# Side-chain swaps in a nanobody against S100-A10

Target, protein S100-A10: MPSQMEHAMETMMFTFHKFAGDKGYLTKEDLRVLTEKEFPGFLENQKDPLAVDKIMKDLDQCRDGKVGFQSFFSLIAGLTIACNDCFVVHMKQKGKK

Starting nanobody, numbered sequentially rather than by an antibody scheme: QVQLVESGGGLVQAGGSLRLSCAASGITSLIIEEGWYRQAPGKERELVAGILSIGGSTYYADSVKGRFTISRDNAKNTVYLQMNSLKPEDTAVYYCAARSLLGREYDYWGQGTQVTVSS

Here is the predicted structure of the unmutated complex.
């Protein structure tokens, strides 16, 4: 049976391919749908009509309009690092109860 | 190029309030985390408050929790720090900072604004 970490890795891989389809990459439209479904509220909190364009600009280093799995993982890493900053502070404060 | 400009600092008596603003310009990358840090003379820079784009979560240093509130006005691309019940210990230069999607740490820092709380 896969460990919790192995399951998390499988979930990320399946999620990417669910939205990328047989072509194996995300377009801007695929990325928009993915972020809306998998990160609910993220785009709403941004309130920037160019948010997906900015994500594409950051991730599409080849400027071919395609986001591969490696670039998708960079999106996950960036979001996770930010969440971890908040998590660490809250954990220290809970430990002081 | 990206610039963060703080404003709203000044001299205030203990128990008073101030609101700091951090206006961002020239942003071409997605900013996913913003925060306020402060540095008093002879001390290291310390976290005051942070805010995340994802989920909108906020977090605060113990020393300011319950007195300070961080918020963001996305339409104005501005982050605020509302500081209430100020103490002399809050005297410091306050810096705003931002982290981009691909940044591994805070990429952008303002020049700072002085806050002085007199007894």

All structures and outcomes below were computed, and none was confirmed by experiment.

## Trial 1: S53F/R99S/L102S

In the starting nanobody, S53 of CDR2 lay against target F42 and hydrogen-bonded to N45 and Q46. In CDR3, R99 grazed target I81 and L102 rested on D58. Predicted affinity fell sharply, and the variant could not be placed reliably. A bulky ring may have crowded the serine's site while both CDR3 swaps removed surface, but these effects were inseparable.

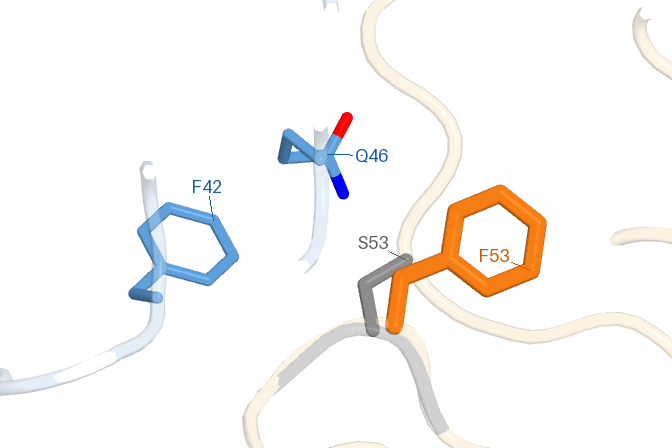
S53F overlaid on the earlier pose near target F42 and Q46, with the old side chain gray, the new one orange and target residues blue. In every panel, a dashed line is a polar contact in that particular model; the text counts only contacts that most of the models share.

## Trial 2: S29Y/R99Q

Binder S29, in CDR1, hydrogen-bonded to target D58, and R99 lay at the edge of target I81. The variant came out far behind in the prediction, with no dependable binding mode. Tyrosine probably could not reproduce serine's short reach, and glutamine gave up a positive charge near target D85.

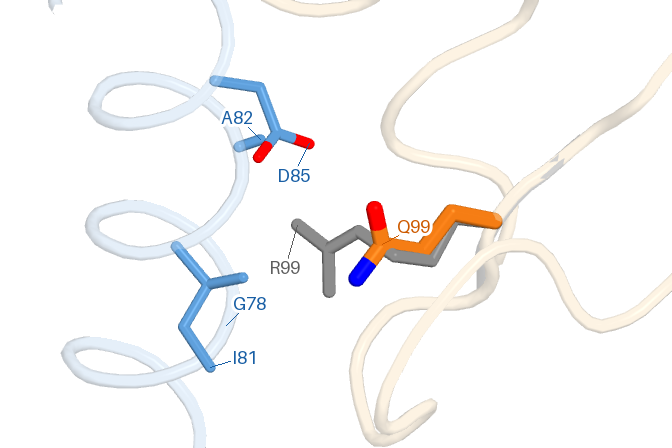
R99Q overlaid on the earlier pose, with target G78, I81, A82 and D85.

## Trial 3: E33Y/S53L/S100D

Binder E33 touched target A82 and the like-charged D85, S53 bonded to target N45 and Q46, and S100 had no lasting contact. Predicted binding was greatly reduced, and the pose was uncertain. Any relief of charge repulsion was apparently outweighed, though the contacts did not show by what.

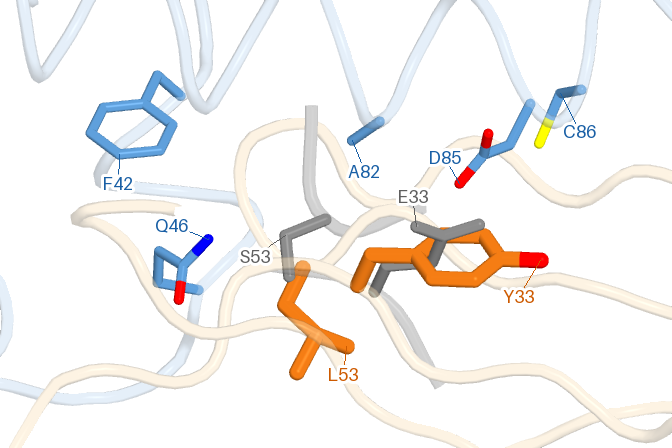
S53L and E33Y with target F42, Q46, A82, D85 and C86.

## Trial 4: I32L/L101I

Binder I32 sat against target G78, L79 and A82, and L101 against I55, L75 and L79. Predicted affinity was lower, and no trustworthy pose emerged. Both swaps only moved a side-chain branch, suggesting that shape mattered as well as hydrophobicity on this patch.

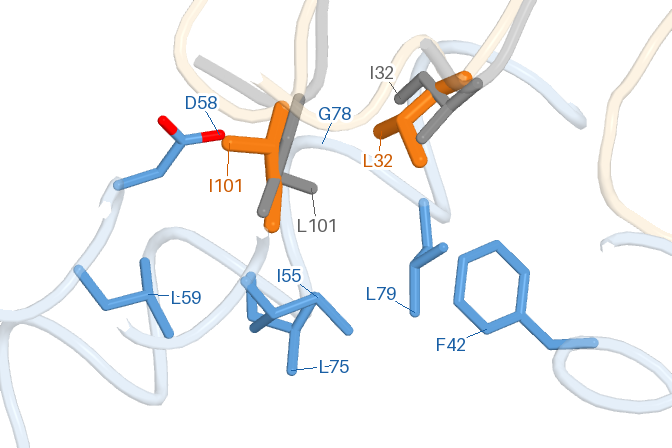
L101I and I32L with target F42, I55, D58, L59, L75, G78 and L79.

## Trial 5: S29L/S53I

Both binder serines made hydrogen bonds, S29 to target D58 and S53 to N45 and Q46. Predicted affinity decreased steeply, leaving the placement unresolved. Leucine has no hydroxyl to offer D58, a plausible cost, although the isoleucine may also have fitted poorly.

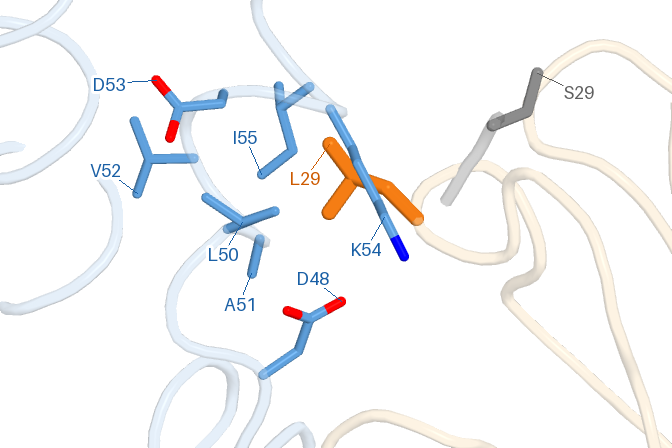
S29L overlaid on the earlier pose, with target D48, L50, A51, K54 and I55.

## Trial 6: I32V/S53M

Binder I32 contacted target G78, L79 and A82, while S53 met F42, N45 and Q46. Predicted affinity rose, and this variant became the current lead.

V32 kept only target A82, M53 lay against Q46 without the serine's hydrogen bonds, and binder L101 gained target G78. The smaller valine may have let CDR3 settle closer, and flexible methionine may have adapted to its site, but neither swap was tested alone.

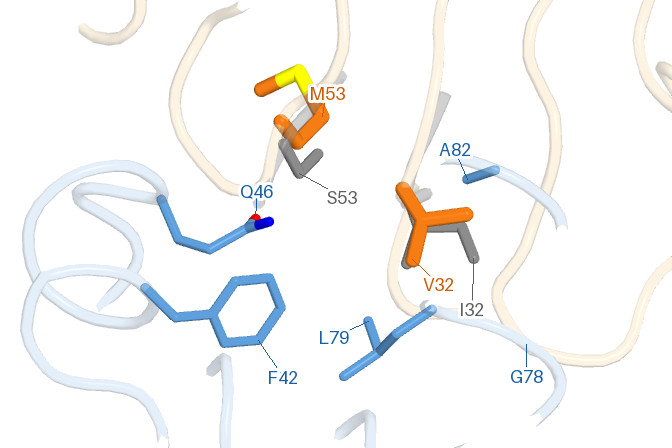
I32V and S53M with target F42, Q46, G78, L79 and A82.

## Trial 7: I27S/L102I

In the current lead, I27 of CDR1 brushed target K54 and L102 leaned on target D58. Predicted affinity was much lower, with no reliable pose. Such modest contacts did not explain the loss; either residue may have supported its loop's shape.

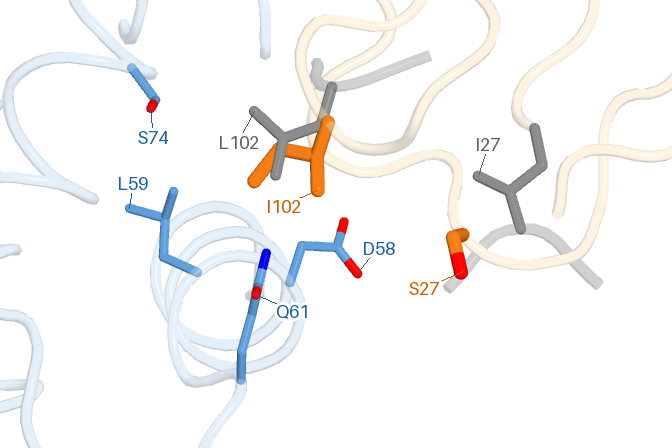
L102I and I27S with target D58, L59, Q61 and S74.

## Trial 8: S29D/R99M

Binder S29 hydrogen-bonded to target D58, and R99 by now formed a salt bridge with target D85. The pair came out well behind in the prediction and could not be positioned with confidence. Electrostatics offered a likely reason: aspartate brought a negative charge toward D58, and methionine could not pair with D85.

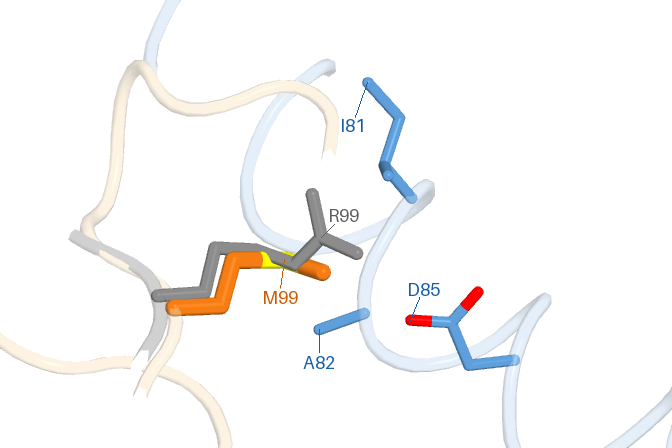
R99M with target I81, A82 and D85.

## Trial 9: I54N/Y59V

In CDR2, I54 touched target F42, and Y59 spanned target D85, C86 and V89. Predicted affinity fell a long way, and the binding mode became uncertain. Polar asparagine was probably a poor partner for phenylalanine, and valine too short to replace the tyrosine ring.

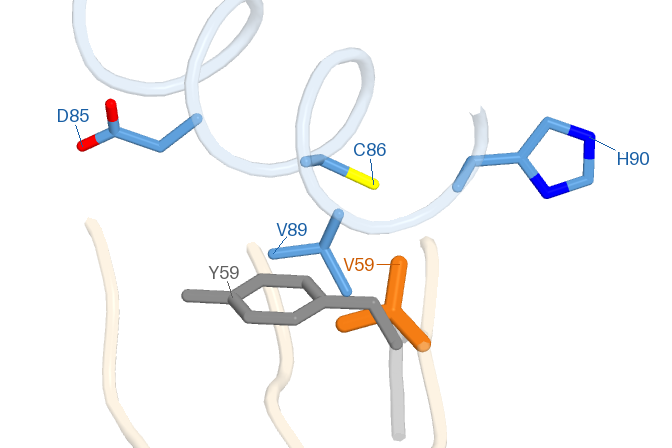
Y59V with target D85, C86, V89 and H90.

## Trial 10: L30R/I54R/E105D

Binder L30 nestled among target F42, A51 and I55, its backbone bonded to D58. I54 also met target F42, whereas E105 had no consistent partner. Predicted binding was severely reduced, without a credible pose. Placing two charged arginines on largely nonpolar surface was the probable cause.

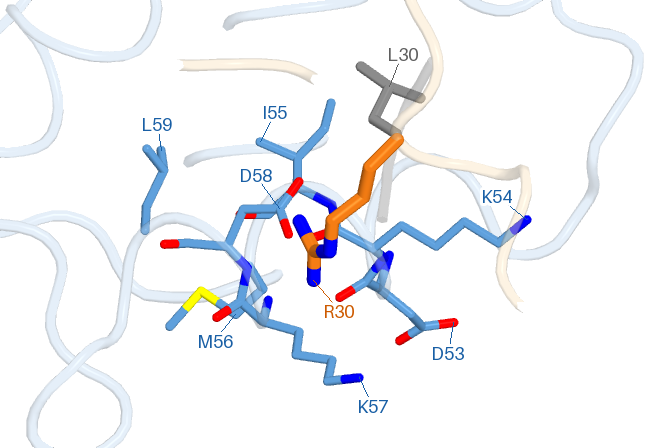
L30R overlaid on the earlier pose, with target D53, K54, I55, D58 and L59.

## Trial 11: M53Q/Y59R

Binder M53 rested on target Q46, and Y59 covered target D85, C86 and V89. Predicted affinity decreased greatly, and the complex was poorly defined. Arginine might have paired with D85, but losing the aromatic face, or making position 53 more polar, seemingly cost more.

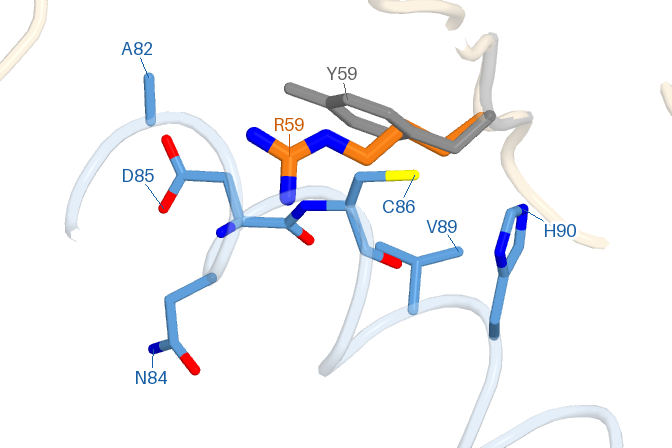
Y59R overlaid on the earlier pose, with target A82, N84, D85, C86, V89 and H90.

## Trial 12: V32I/E33L

Binder V32 and E33 both touched target A82, with E33 also close to D85. Predicted affinity was far lower, and no pose was dependable. Removing the like charge again brought no net benefit, though the restored bulk at position 32 confounded the comparison.

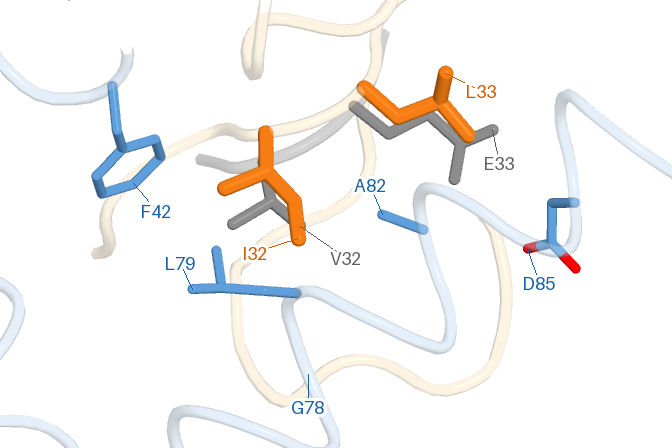
V32I and E33L with target F42, G78, L79, A82 and D85.

## Trial 13: L52I/I54L

Binder L52 lay against target A82, C83 and C86, and I54 against F42. Predicted binding was improved, and both swaps were carried into the current lead.

I52 kept the same partners, while L54 reached target F39, L79 and C83 as well as F42. Binder N74 gained target Q46, and I31 lost its backbone bond to that residue. Leucine, branching farther from the backbone, may have filled the hydrophobic patch better, although its contribution was not isolated.

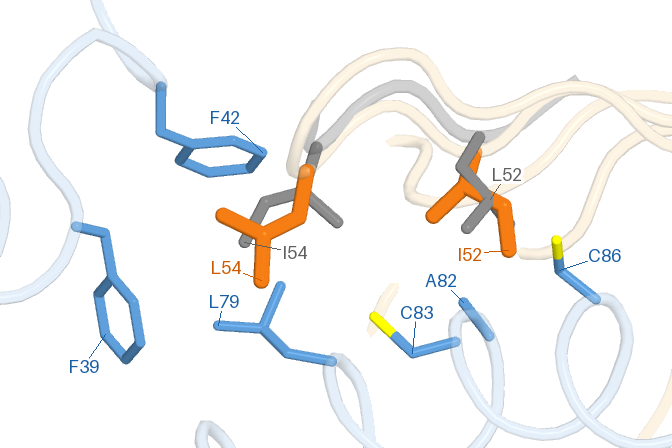
I54L and L52I with target F39, F42, L79, A82, C83 and C86.

## Trial 14: L30I/G56S

Binder L30 contacted target F42, A51, I55 and, through its backbone, D58. G56 in CDR2 had no regular contact. Predicted binding was essentially unchanged, so the current lead stayed.

I30 added target Q46 and K54, and S56 hydrogen-bonded to N45. Binder I31 and M53 made backbone bonds to target Q46 and N45, respectively, and V32 reached F42. However, binder T28 lost target K57, I52 lost C86 and L54 lost C83, so gains and losses may have cancelled.

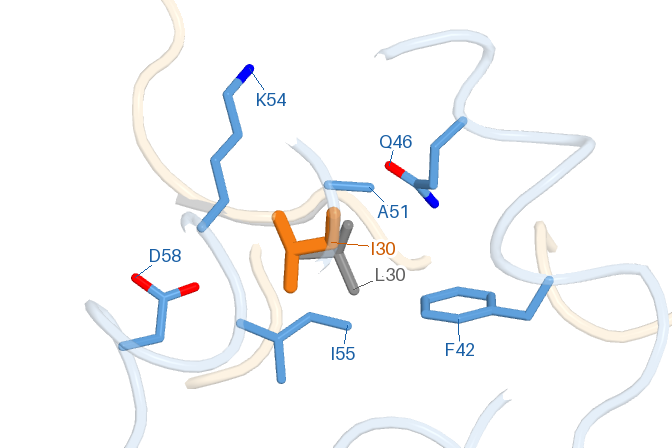
L30I with target F42, Q46, A51, K54, I55 and D58.

## Trial 15: L30I/G55W/D107N

Binder L30 again started among target F42, A51 and I55, while G55 in CDR2 and D107 in CDR3 lacked stable contacts. The variant came out ahead in the prediction and became the current lead.

I30 added target Q46 and K54, W55 met C83, and N107 remained without a partner. The gains at binder I31, V32 and M53 recurred, this time without the accompanying losses. Tryptophan plausibly extended the nonpolar contact, but an indirect effect of D107N could not be excluded.

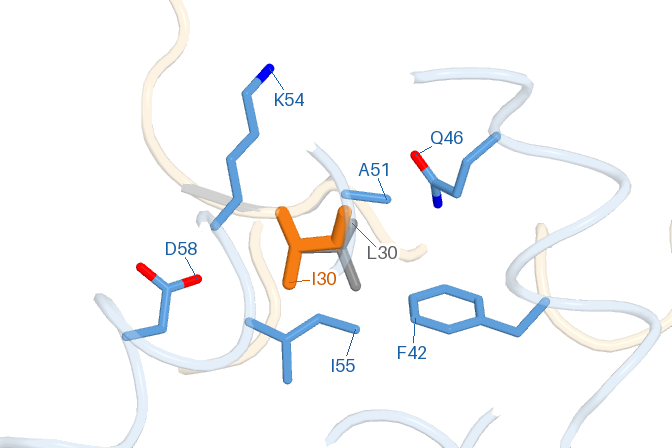
L30I with target F42, Q46, A51, K54, I55 and D58.

## Trial 16: V32I/I52G/M53L

Binder V32 touched target F42 and A82, and I52 covered A82, C83 and C86. M53 lay on target F42 with a backbone bond to N45. Predicted affinity fell markedly.

I32 added target G78 and L53 preserved methionine's contacts, but G52 made no lasting contact. Binder S57 picked up target C86, while L54 lost F42, D62 loosened against K96 and R99 left I81. The gap opened by glycine was the likeliest cause.

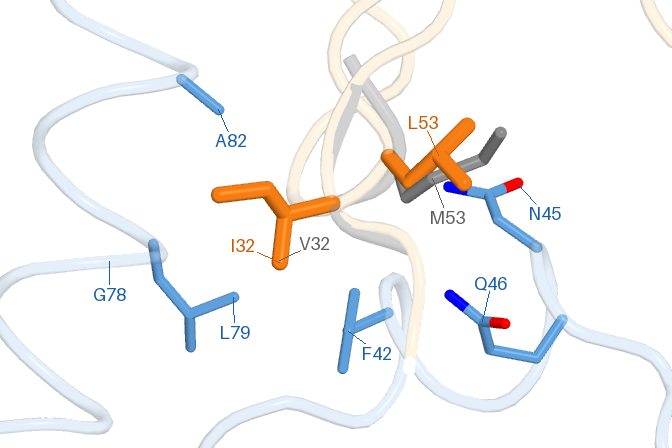
M53L and V32I with target F42, N45, Q46, G78, L79 and A82.

## Trial 17: T28I/I30V/I31Y

In CDR1, T28 hydrogen-bonded to target K57, I30 sat among F42, Q46, A51, K54 and I55, and the I31 backbone bonded to Q46. Predicted affinity decreased.

I28 only skimmed target K54 and D58, V30 lost K54 and the backbone bond to D58, and Y31 kept the Q46 bond. Binder L54 and L101 also lost target F42 and G78, respectively. Fewer polar anchors probably loosened the fit.

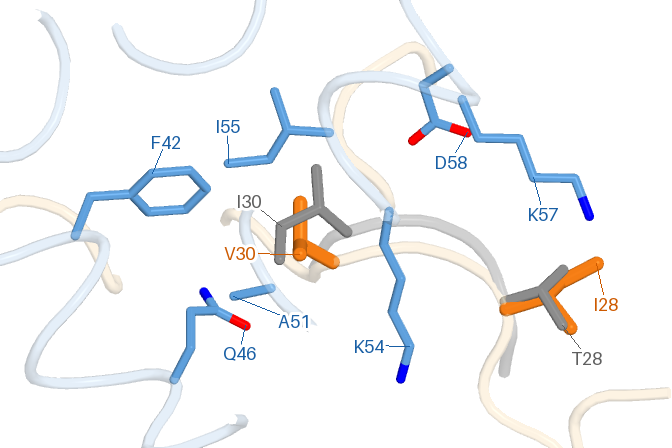
I30V and T28I with target F42, Q46, A51, K54, I55, K57 and D58.

## Trial 18: T28Q/T58N/L101F

Binder T28 bonded to target K57, the T58 backbone bonded to target H90, and L101 contacted target L59, L75 and G78. Predicted binding was strongly reduced.

Both hydrogen bonds disappeared, as did the binder I27 bond to target K54 and the R99 contact with I81. F101 added target D58, while binder V32, W55 and D62 gained contacts with L79, C86 and Q93, respectively. The extra packing apparently did not offset the lost bonds.

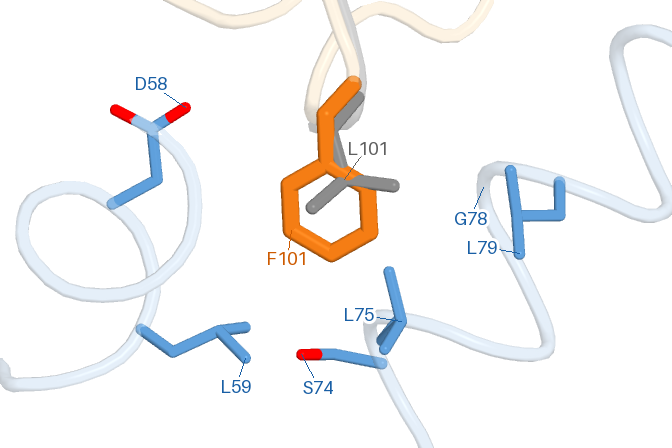
L101F with target D58, L59, S74, L75, G78 and L79.

## The resulting design

The best design overall came from trial 15 and carried L30I/I32V/L52I/S53M/I54L/G55W/D107N. Its interface was modelled with confidence, and its predicted affinity was much higher than that of the starting nanobody.

Final sequence: QVQLVESGGGLVQAGGSLRLSCAASGITSIIVEEGWYRQAPGKERELVAGIIMLWGSTYYADSVKGRFTISRDNAKNTVYLQMNSLKPEDTAVYYCAARSLLGREYNYWGQGTQVTVSS

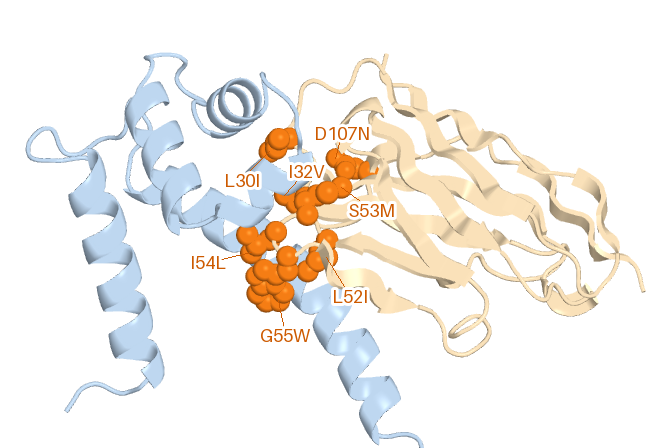
The final complex, with the target pale blue, the binder pale orange and side chains that differ from the start as orange spheres.

## What the predictions favor on S100-A10

The predictions favored closely fitted nonpolar side chains over target F39, F42, I55, L75, A82, C83 and C86. On the binder, this meant isoleucine or leucine at 30, 52 and 54, valine at 32, methionine at 53 and leucine at 101. Tryptophan was accommodated at 55, and Y59 supplied an aromatic face for target C86 and V89.

Around this core, they favored small hydroxyl residues at binder 28 and 29 for target K57 and D58, and arginine at 99 for D85. Backbone bonds from binder 27, 30, 31, 53 and 58 added anchors, as did the unvaried framework residues Y60, D62, K65 and N74, facing target Q93, K96 and N45.

Because swaps always came in groups, the cautions apply to combinations. The predictions disfavored those placing arginine at binder 30 or 54, asparagine at 54 or glycine at 52, and those replacing T28, S29, Y59, R99, L101 or L102. Even E33, despite its like charge beside target D85, was never replaced with a predicted gain.